# Shaping a nanobody against a UBP-type domain-containing protein

Target sequence: MSDDRAPADRWTVAADGGRPEGRTCSHTERAADGLGAFDGRGCEECVAAGSTWVHLRMCLVCGHVGCCDSSRGAHATAHYERSGHPLVRSVEPGETWAWCYTDEVFLLPAGP

Starting nanobody: EVQLVESGGGLVQAGGSLRLSCVASGIILRHYLMAWYRQPPGNERDWVATIADDQIKYADSVKGRFTVSRDNAKNTLYLQMNSLEPEDTATYYCWDTNNKIWGQGTLVTVSS

Computed backbone of the complex, before any changes:
């Protein structure tokens, strides 16, 4: 175990999603340790309501799974609005991007 | 191999509209952080907009006038440009942030 960086160091502002040049995200440290890999569960609110979703997001602060803005419920954004948790990532297969709602920038994994 | 091919550029009068296309091969566009850039004559490339799934961020200079969209069936990214100004004159490029691939560019000239 050679990398003991805090979780905030695992996400960086994407080159073309964080203009102007040199922009940082002041919220990357909010990403929690120990959330683990996505376990395939659905949007929490949609499941409770018997509704469907288009794509899924996971809150990097607490692990809430909510549906994307193209979904009728837009529950990932609603979670941000309710909780103030600023970071969400896609949990769709093959996608590695995240979004900071507060700073309005895209994030990518910091790399190995 | 990933390839990006832009089209739709041309000459247009100020106040007019154009729609640019970026056809991708070798990737599934929806899964990637994609961007539009432009290079005005004699200047460096400027960021225009970035999209991942349904999350989009625009440069302040184009907000309200330009709209990014995607047709997943055609694996094509679009840039709808309205209310064009002479300052929008540039070669427009599609960019794949994940694979770091540029398209060839398409020239837009806005005459006053």
């Amino acid at each position: 175990m050679s990398d003991d960086r805090a979780p905030a160091d695992r996400w960086t502002v994407a080159a073309d999603g964080g203009r102007p040049e040199g922009r940082t995200c002041s919220h990357t440290e909010r990403a929690a340790d120990g959330l683990g890999a996505f376990d395939g569960r659905g949007c929490e609110e949609c499941v409770a309501a018997g509704s469907t979703w288009v794509h899924l997001r996971m809150c990097l602060v607490c692990g809430h799974v909510g549906c994307c803005d193209s979904s009728r419920g837009a529950h990932a954004t609603a979670h941000y609005e309710r909780s103030g948790h600023p970071l969400v990532r896609s949990v769709e297969p093959g996608e590695t991007w995240a979004w900071c709602y507060t700073d309005e920038v895209f994030l990518l994994p910091a790399g190995p | 191999e990933v390839q990006l091919v832009e089209s739709g550029g041309g000459l247009v009068q100020a106040g007019g509209s154009l729609r640019l296309s970026c056809v991708a091969s070798g990737i599934i566009l929806r899964h990637y952080l994609m961007a539009w850039y432009r290079q005005p004559p004699g200047n460096e490339r400027d960021w225009v907009a970035t999209i991942a799934d349904d999350q989009i961020k625009y440069a302040d200079s184009v907000k309200g006038r330009f709209t990014v969209s995607r047709d997943n069936a055609k694996n094509t990214l679009y840039l709808q440009m309205n209310s064009l100004e002479p300052e929008d004159t540039a070669t427009y490029y599609c960019w794949d942030t994940n694979n770091k691939i540029w398209g060839q560019g398409t020239l837009v000239t806005v005459s006053s």

The site on this UBP-type domain-containing protein combined a hydrophobic patch (Trp97, Trp99, Phe106, Leu108), a polar region (His55, Arg57, Cys68 to Ser70) and loops carrying Asp16 and Glu95. The binder's CDR1 and CDR2 loops covered the patch and polar region, while CDR3 and the framework met target Asp16.

All structures and outcomes were computed, and none was measured in an experiment. Residues are numbered sequentially along each chain, without an antibody scheme. Each step changed the best binder so far, called the reference, and was compared with it.

## Step 1: p.Ala52Asp/p.Trp95His/p.Thr97Arg

These changes gave a far poorer predicted binder, with no reliable placement on the target. Binder Ala52 had rested against target Trp97 and Phe106, while binder Trp95 and Thr97 had hydrogen-bonded to target Asp16. Burying a charge against aromatic rings may have been costly, but no change was isolated.

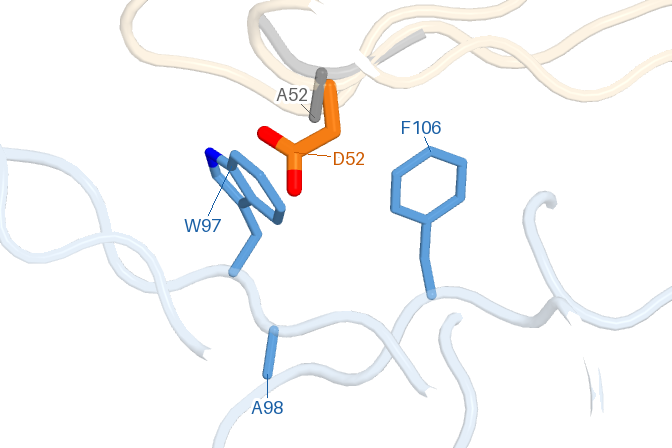
p.Ala52Asp laid onto the earlier pose near target Trp97 and Phe106, with the old side chain gray, the new orange and target residues blue. Each close-up shows one of several predicted models, with close polar atoms joined by dashes; some don't hold up in repeat predictions, and the text doesn't count them.

## Step 2: p.Asp53Glu

Predicted affinity decreased. Glutamate kept aspartate's hydrogen bond to target His55 and salt bridge to target Arg57, but its extra length brought it near target Glu95, which lost its contacts with binder Arg30 and His31. Repulsion between the acids probably contributed.

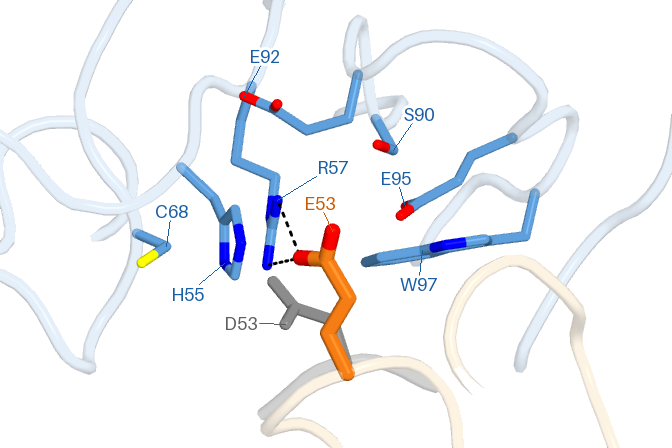
p.Asp53Glu among target His55, Arg57, Glu95 and Trp97.

## Step 3: p.Leu33Ile/p.Asp54Pro/p.Thr97Tyr

The combination greatly underperformed in silico, leaving the binding geometry uncertain. Binder Asp54 had formed a salt bridge with target Arg57 and hydrogen bonds with target Asp69 and Ser70. A proline side chain can provide neither, although the other changes could also have mattered.

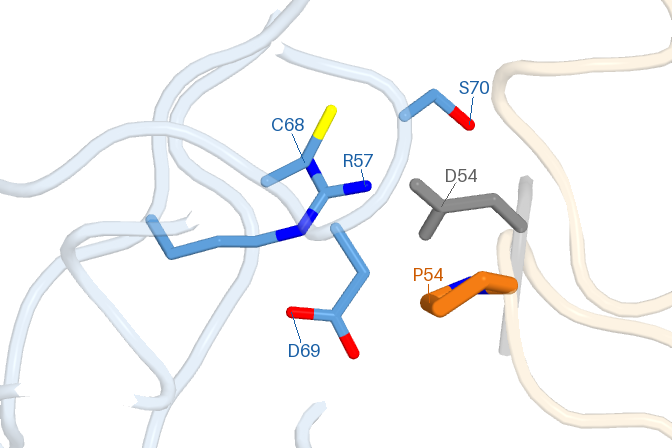
p.Asp54Pro beside target Arg57, Asp69 and Ser70.

## Step 4: p.Ala52Met

This change alone was computed to be strongly unfavorable, and no dependable complex emerged. Alanine's methyl group had fitted against target Trp97 and Phe106, apparently leaving too little room for methionine. Hydrophobic character alone was not enough.

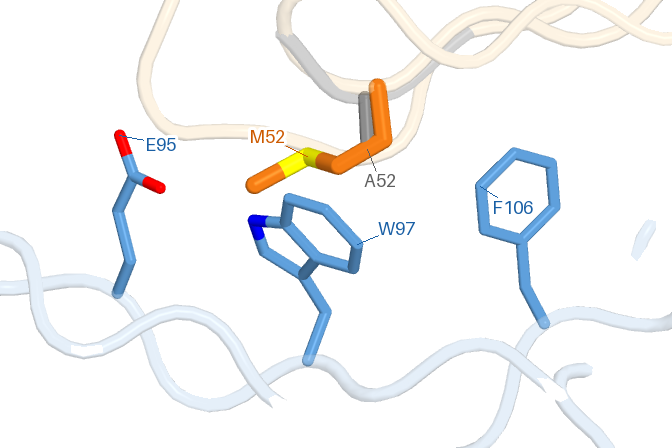
p.Ala52Met beside target Trp97 and Phe106.

## Step 5: p.Leu33Met/p.Ala52Pro/p.Lys57Arg

Predicted affinity decreased sharply, and the new contacts could not be assigned. Binder Leu33 had touched target Phe106 and Leu108, whereas binder Lys57 had only grazed the surface. Proline may have distorted CDR2, but its effect could not be separated.

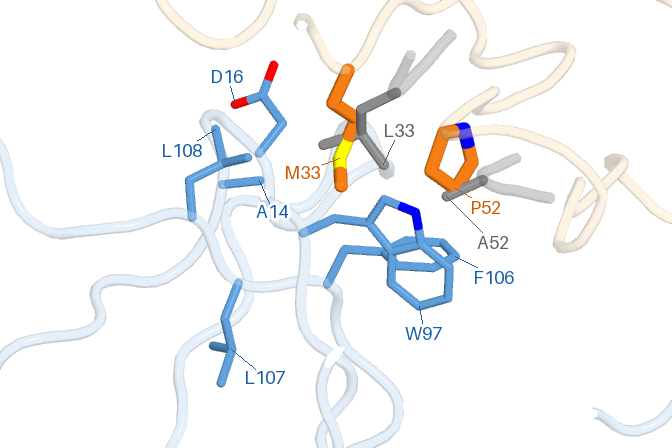
p.Leu33Met/p.Ala52Pro near target Trp97, Phe106 and Leu108.

## Step 6: p.Asp54Ser/p.Gln55Ile/p.Thr97Lys

The variant was a much poorer predicted binder, without a trustworthy orientation. The changes replaced the acid facing target Arg57, the glutamine against target Trp99 and Phe106, and a hydrogen-bond partner of target Asp16. Losing the salt bridge was one plausible cause.

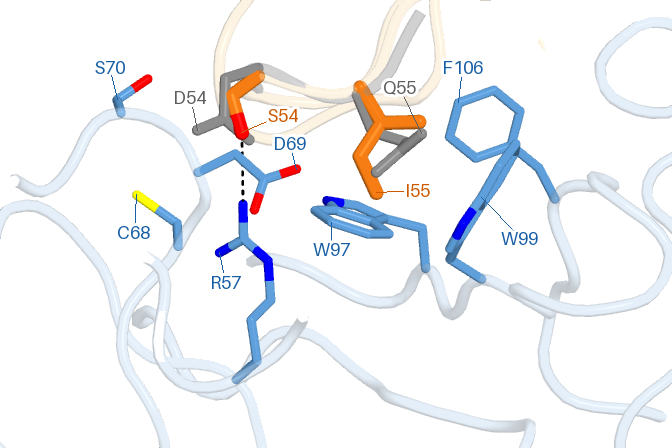
p.Asp54Ser/p.Gln55Ile near target Arg57, Ser70, Trp99 and Phe106.

## Step 7: p.Asp54Asn

The amide underperformed the acid by a wide margin in silico, and the binder could not be placed reliably. Asparagine resembles aspartate in size but is neutral. This suggested that the network with target Arg57, Asp69 and Ser70 depended on the charged carboxylate.

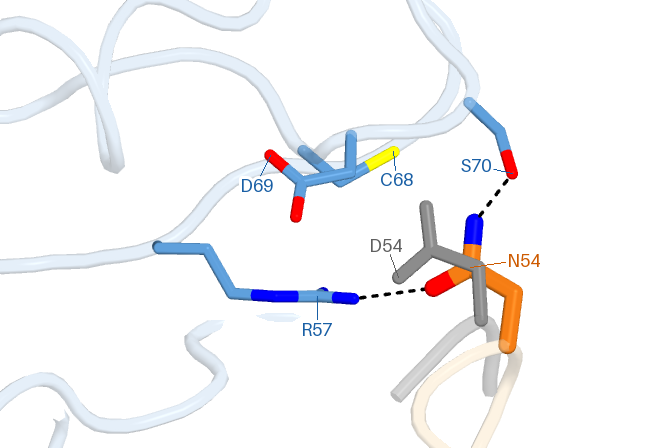
p.Asp54Asn facing target Arg57, Asp69 and Ser70.

## Step 8: p.Ile56Pro

Proline was computed to be unfavorable. Isoleucine had only brushed target Phe106, and proline made no lasting contact. Elsewhere, despite some new contacts, binder Asp54 lost its bond to the backbone of target Asp69, and binder Arg30 and His31 released target Glu95. Proline's constrained backbone may have shifted CDR2.

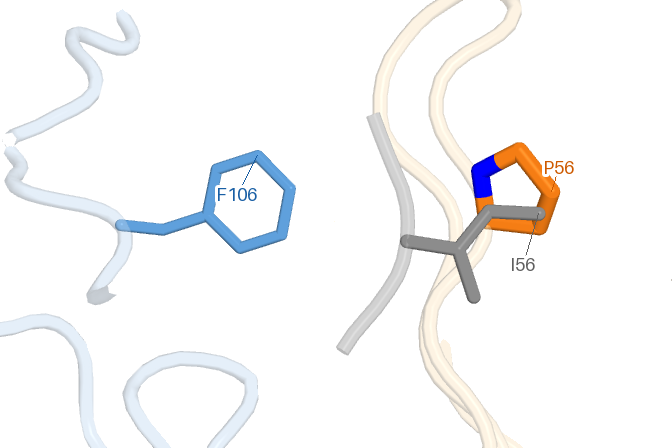
p.Ile56Pro near target Phe106.

## Step 9: p.Thr97Tyr

Predicted affinity increased, and this variant became the reference. Threonine had hydrogen-bonded to target Asp16. Tyrosine instead lay against target Ala14 and Ala15 and bonded to the latter's backbone, plausibly suiting a loop with small side chains and an accessible main chain. Its companions in step 3 had probably masked this benefit.

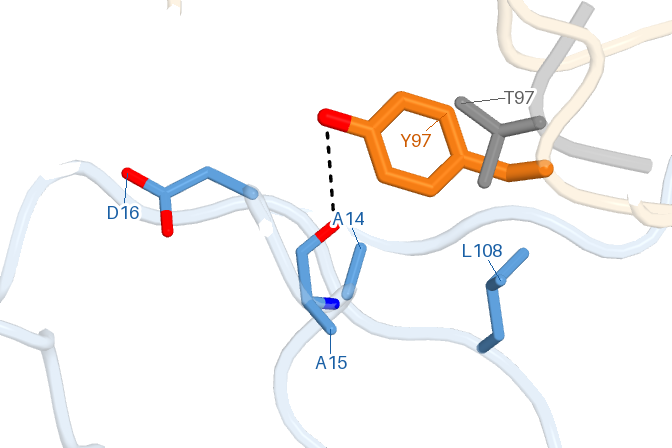
p.Thr97Tyr beside target Ala14, Ala15, Asp16 and Leu108.

## Step 10: p.Thr50Trp

Tryptophan made a poorer predicted binder. It kept threonine's contact with target Phe106, reached target Ala14 and Val105, and hydrogen-bonded to the backbone of target Ala15. These added contacts did not explain the loss, though crowding was possible.

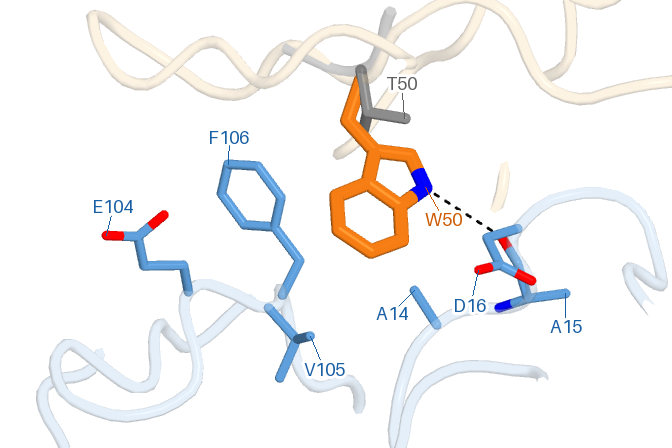
p.Thr50Trp among target Ala14, Ala15, Val105 and Phe106.

## Step 11: p.Tyr32Gln

This variant outperformed the reference in silico and replaced it. Neither side chain touched the target consistently, and binder Arg30 lost its salt bridge to target Glu95, so the contacts left the gain unexplained.

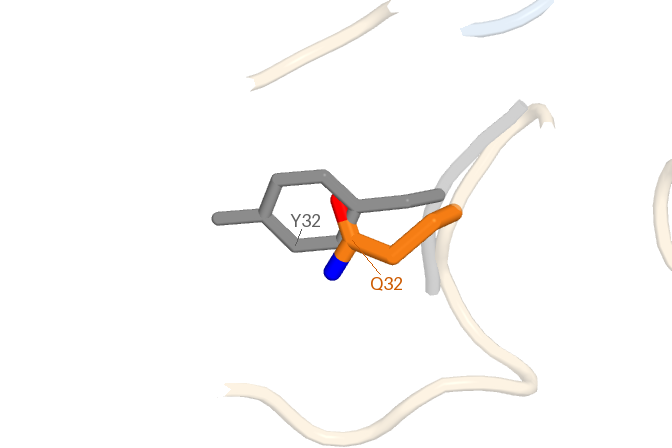
p.Tyr32Gln, with no target residue close enough to be drawn.

## Step 12: p.Lys57Leu

With leucine, predicted affinity decreased. In this reference, lysine formed a salt bridge with target Glu104, whereas leucine touched target Gly18 and Trp99. Binder His31 also lost its hydrogen bond to target Glu95. The new packing apparently did not repay the lost charge pairing.

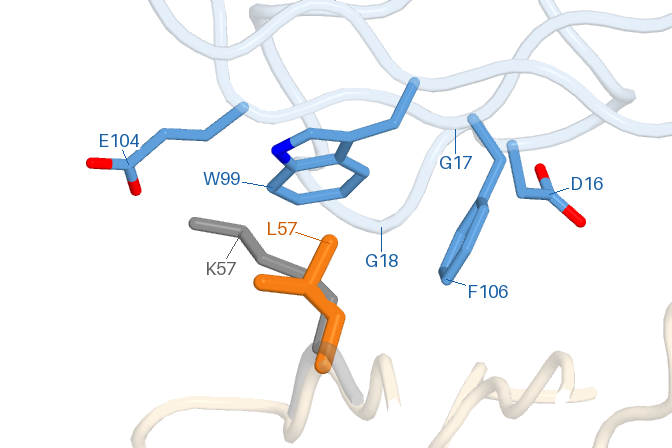
p.Lys57Leu near target Gly18, Trp99 and Glu104.

## Step 13: p.Leu33Val

The change was computed to be unfavorable. Valine kept target Phe106 and gained target Trp97 but no longer reached target Leu108, while binder Asp53 moved near the like charge of target Glu95. Leucine's extra length probably spanned the patch better.

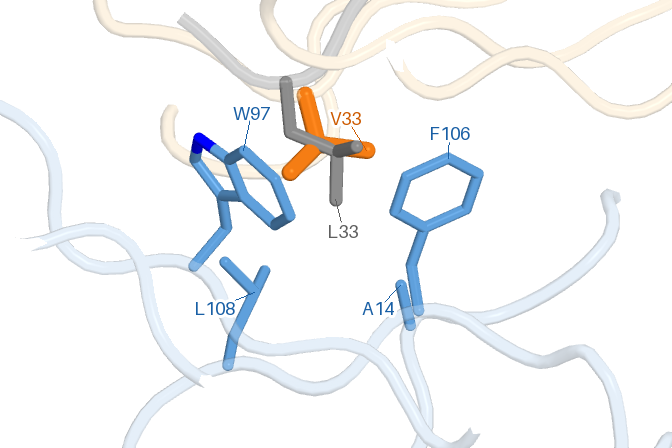
p.Leu33Val beside target Trp97, Phe106 and Leu108.

## Step 14: p.Arg30Ser/p.Ile56Thr/p.Tyr97Thr

Together, these changes underperformed in silico. Binder positions 30 and 56 made only marginal contacts before and after. At binder position 97, threonine lost tyrosine's backbone hydrogen bond and merely skimmed target Ala14, Ala15 and Leu108, a likely but unisolated cause.

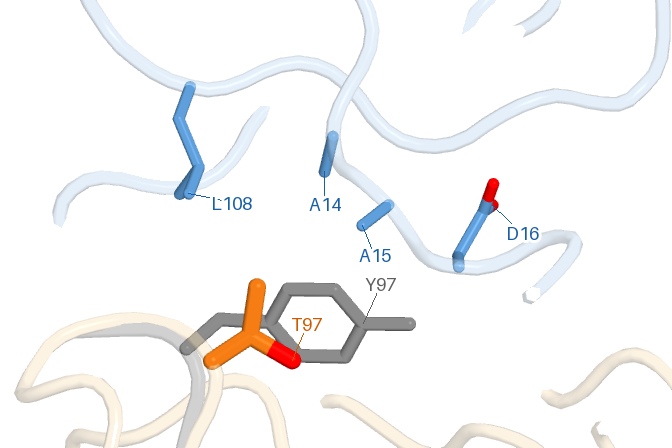
p.Tyr97Thr near target Ala14, Ala15 and Leu108.

## Step 15: p.Tyr97Gln

The result was a poorer predicted binder. Glutamine still touched target Ala14 and Leu108, but both it and binder Tyr37 lacked the earlier hydrogen bonds to the backbone of target Ala15. A flexible amide seemed less able than the rigid ring to hold this loop.

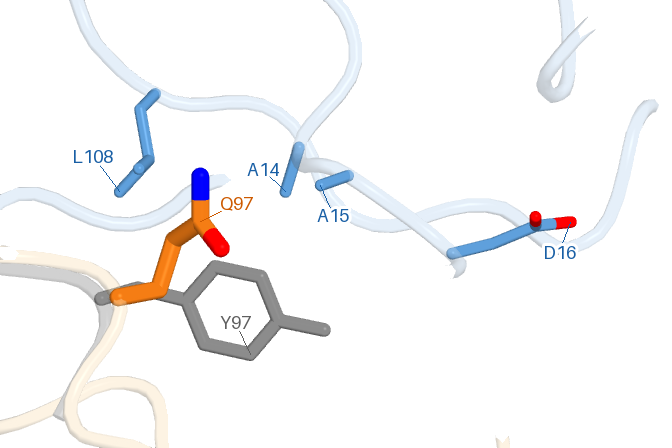
p.Tyr97Gln near target Ala14, Ala15 and Leu108.

## Step 16: p.His31Ile/p.Gln55Ile/p.Lys100Glu

This combination was computed to be favorable, and all three changes entered the reference. Binder Ile55 added target Trp97 to glutamine's contacts with Trp99 and Phe106, a plausible hydrophobic match. Binder Ile31 gave up histidine's hold on target Glu95, but neighboring Gln32 now touched that residue and bonded to the backbone of target Gly94 and Thr96. Binder position 100 remained without stable contacts. No single change could be credited.

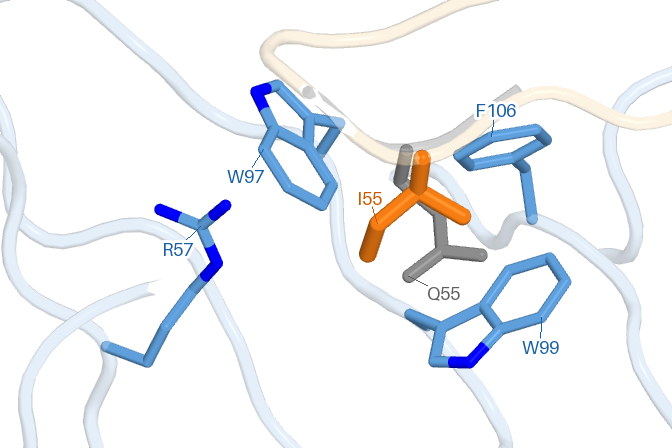
p.Gln55Ile among target Trp97, Trp99 and Phe106.

## Step 17: p.Arg30Met/p.Ile51Leu/p.Ala52Ser

Predicted affinity decreased steeply. Methionine removed a salt bridge to target Glu95, and binder Gln32 lost its contacts with that loop. Binder positions 51 and 52 kept their partners, although serine placed a polar hydroxyl near target Trp97 and Phe106. Either disturbance could have contributed.

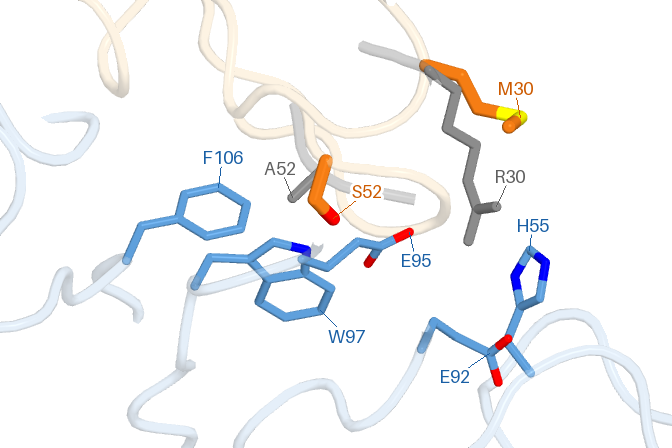
p.Arg30Met/p.Ala52Ser near target Glu95, Trp97 and Phe106.

## Step 18: p.Leu33Gly

Glycine produced a far poorer predicted binder with no reliable bound arrangement. Leucine had bridged target Trp97, Phe106 and Leu108. Removing the side chain probably left a cavity and loosened CDR1, consistent with the smaller loss for valine.

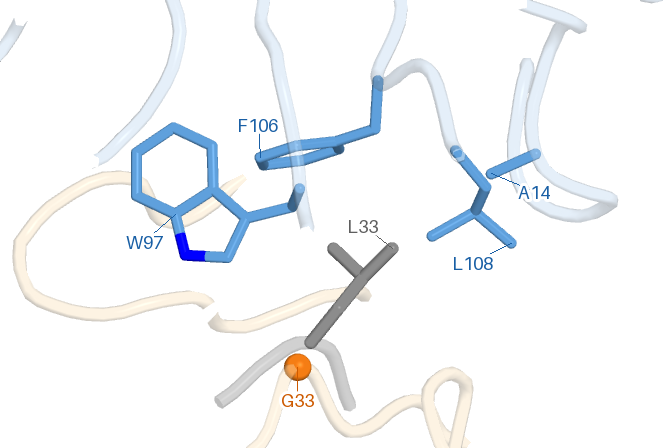
p.Leu33Gly beside target Trp97, Phe106 and Leu108.

## Step 19: p.Gln32Lys/p.Ile55Gln/p.Tyr97Val

The variant underperformed in silico. Lysine lost the backbone bonds to target Gly94 and Thr96, and valine exchanged tyrosine's contacts for one with target Asp16. Binder Gln55 touched the same aromatic residues as isoleucine had, so the contact losses pointed toward the other two changes without separating them.

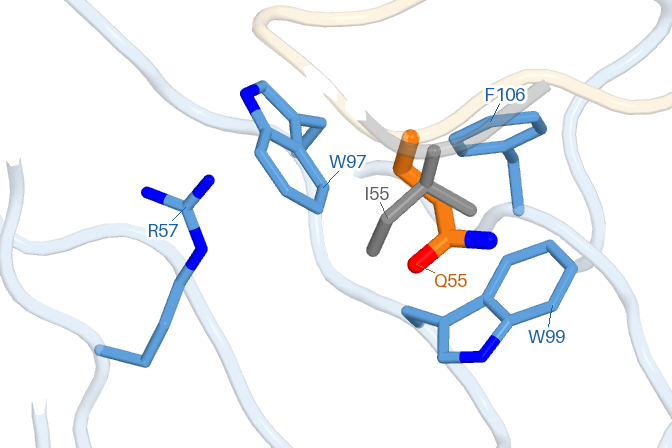
p.Ile55Gln among target Trp97, Trp99 and Phe106.

## The final design and what the predictions favored

The best design came from step 16 and was a far better predicted binder than the start. It carried p.His31Ile/p.Tyr32Gln/p.Gln55Ile/p.Thr97Tyr/p.Lys100Glu, and its interface was modelled with confidence.

Final nanobody: EVQLVESGGGLVQAGGSLRLSCVASGIILRIQLMAWYRQPPGNERDWVATIADDIIKYADSVKGRFTVSRDNAKNTLYLQMNSLEPEDTATYYCWDYNNEIWGQGTLVTVSS

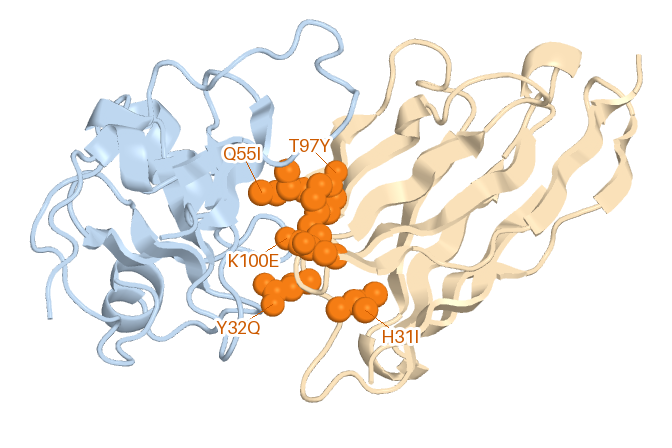
The final complex, with the target pale blue, the binder pale orange and side chains that differ from the start as orange spheres.

Against the target's hydrophobic patch, the predictions favored nonpolar side chains of the right size: leucine at binder position 33, a small alanine at 52 and, less certainly, isoleucine at 55. Around target Arg57 they favored short acids, binder Asp53 and Asp54. Binder Tyr97 suited the target's Ala14 and Ala15, combining ring packing with a backbone hydrogen bond.

Polar contacts completed the modelled interface. Binder Arg30 and Gln32 held the target's Glu95 loop, while binder Lys57 ended up paired with target Asp16 and bonded to the backbone of target Glu104.

On the binder, the predictions argued against added bulk at 50 or 52, shorter side chains at 33, a longer acid at 53, loss of charge at 54 or 57, proline at 56, and giving up the tyrosine at 97.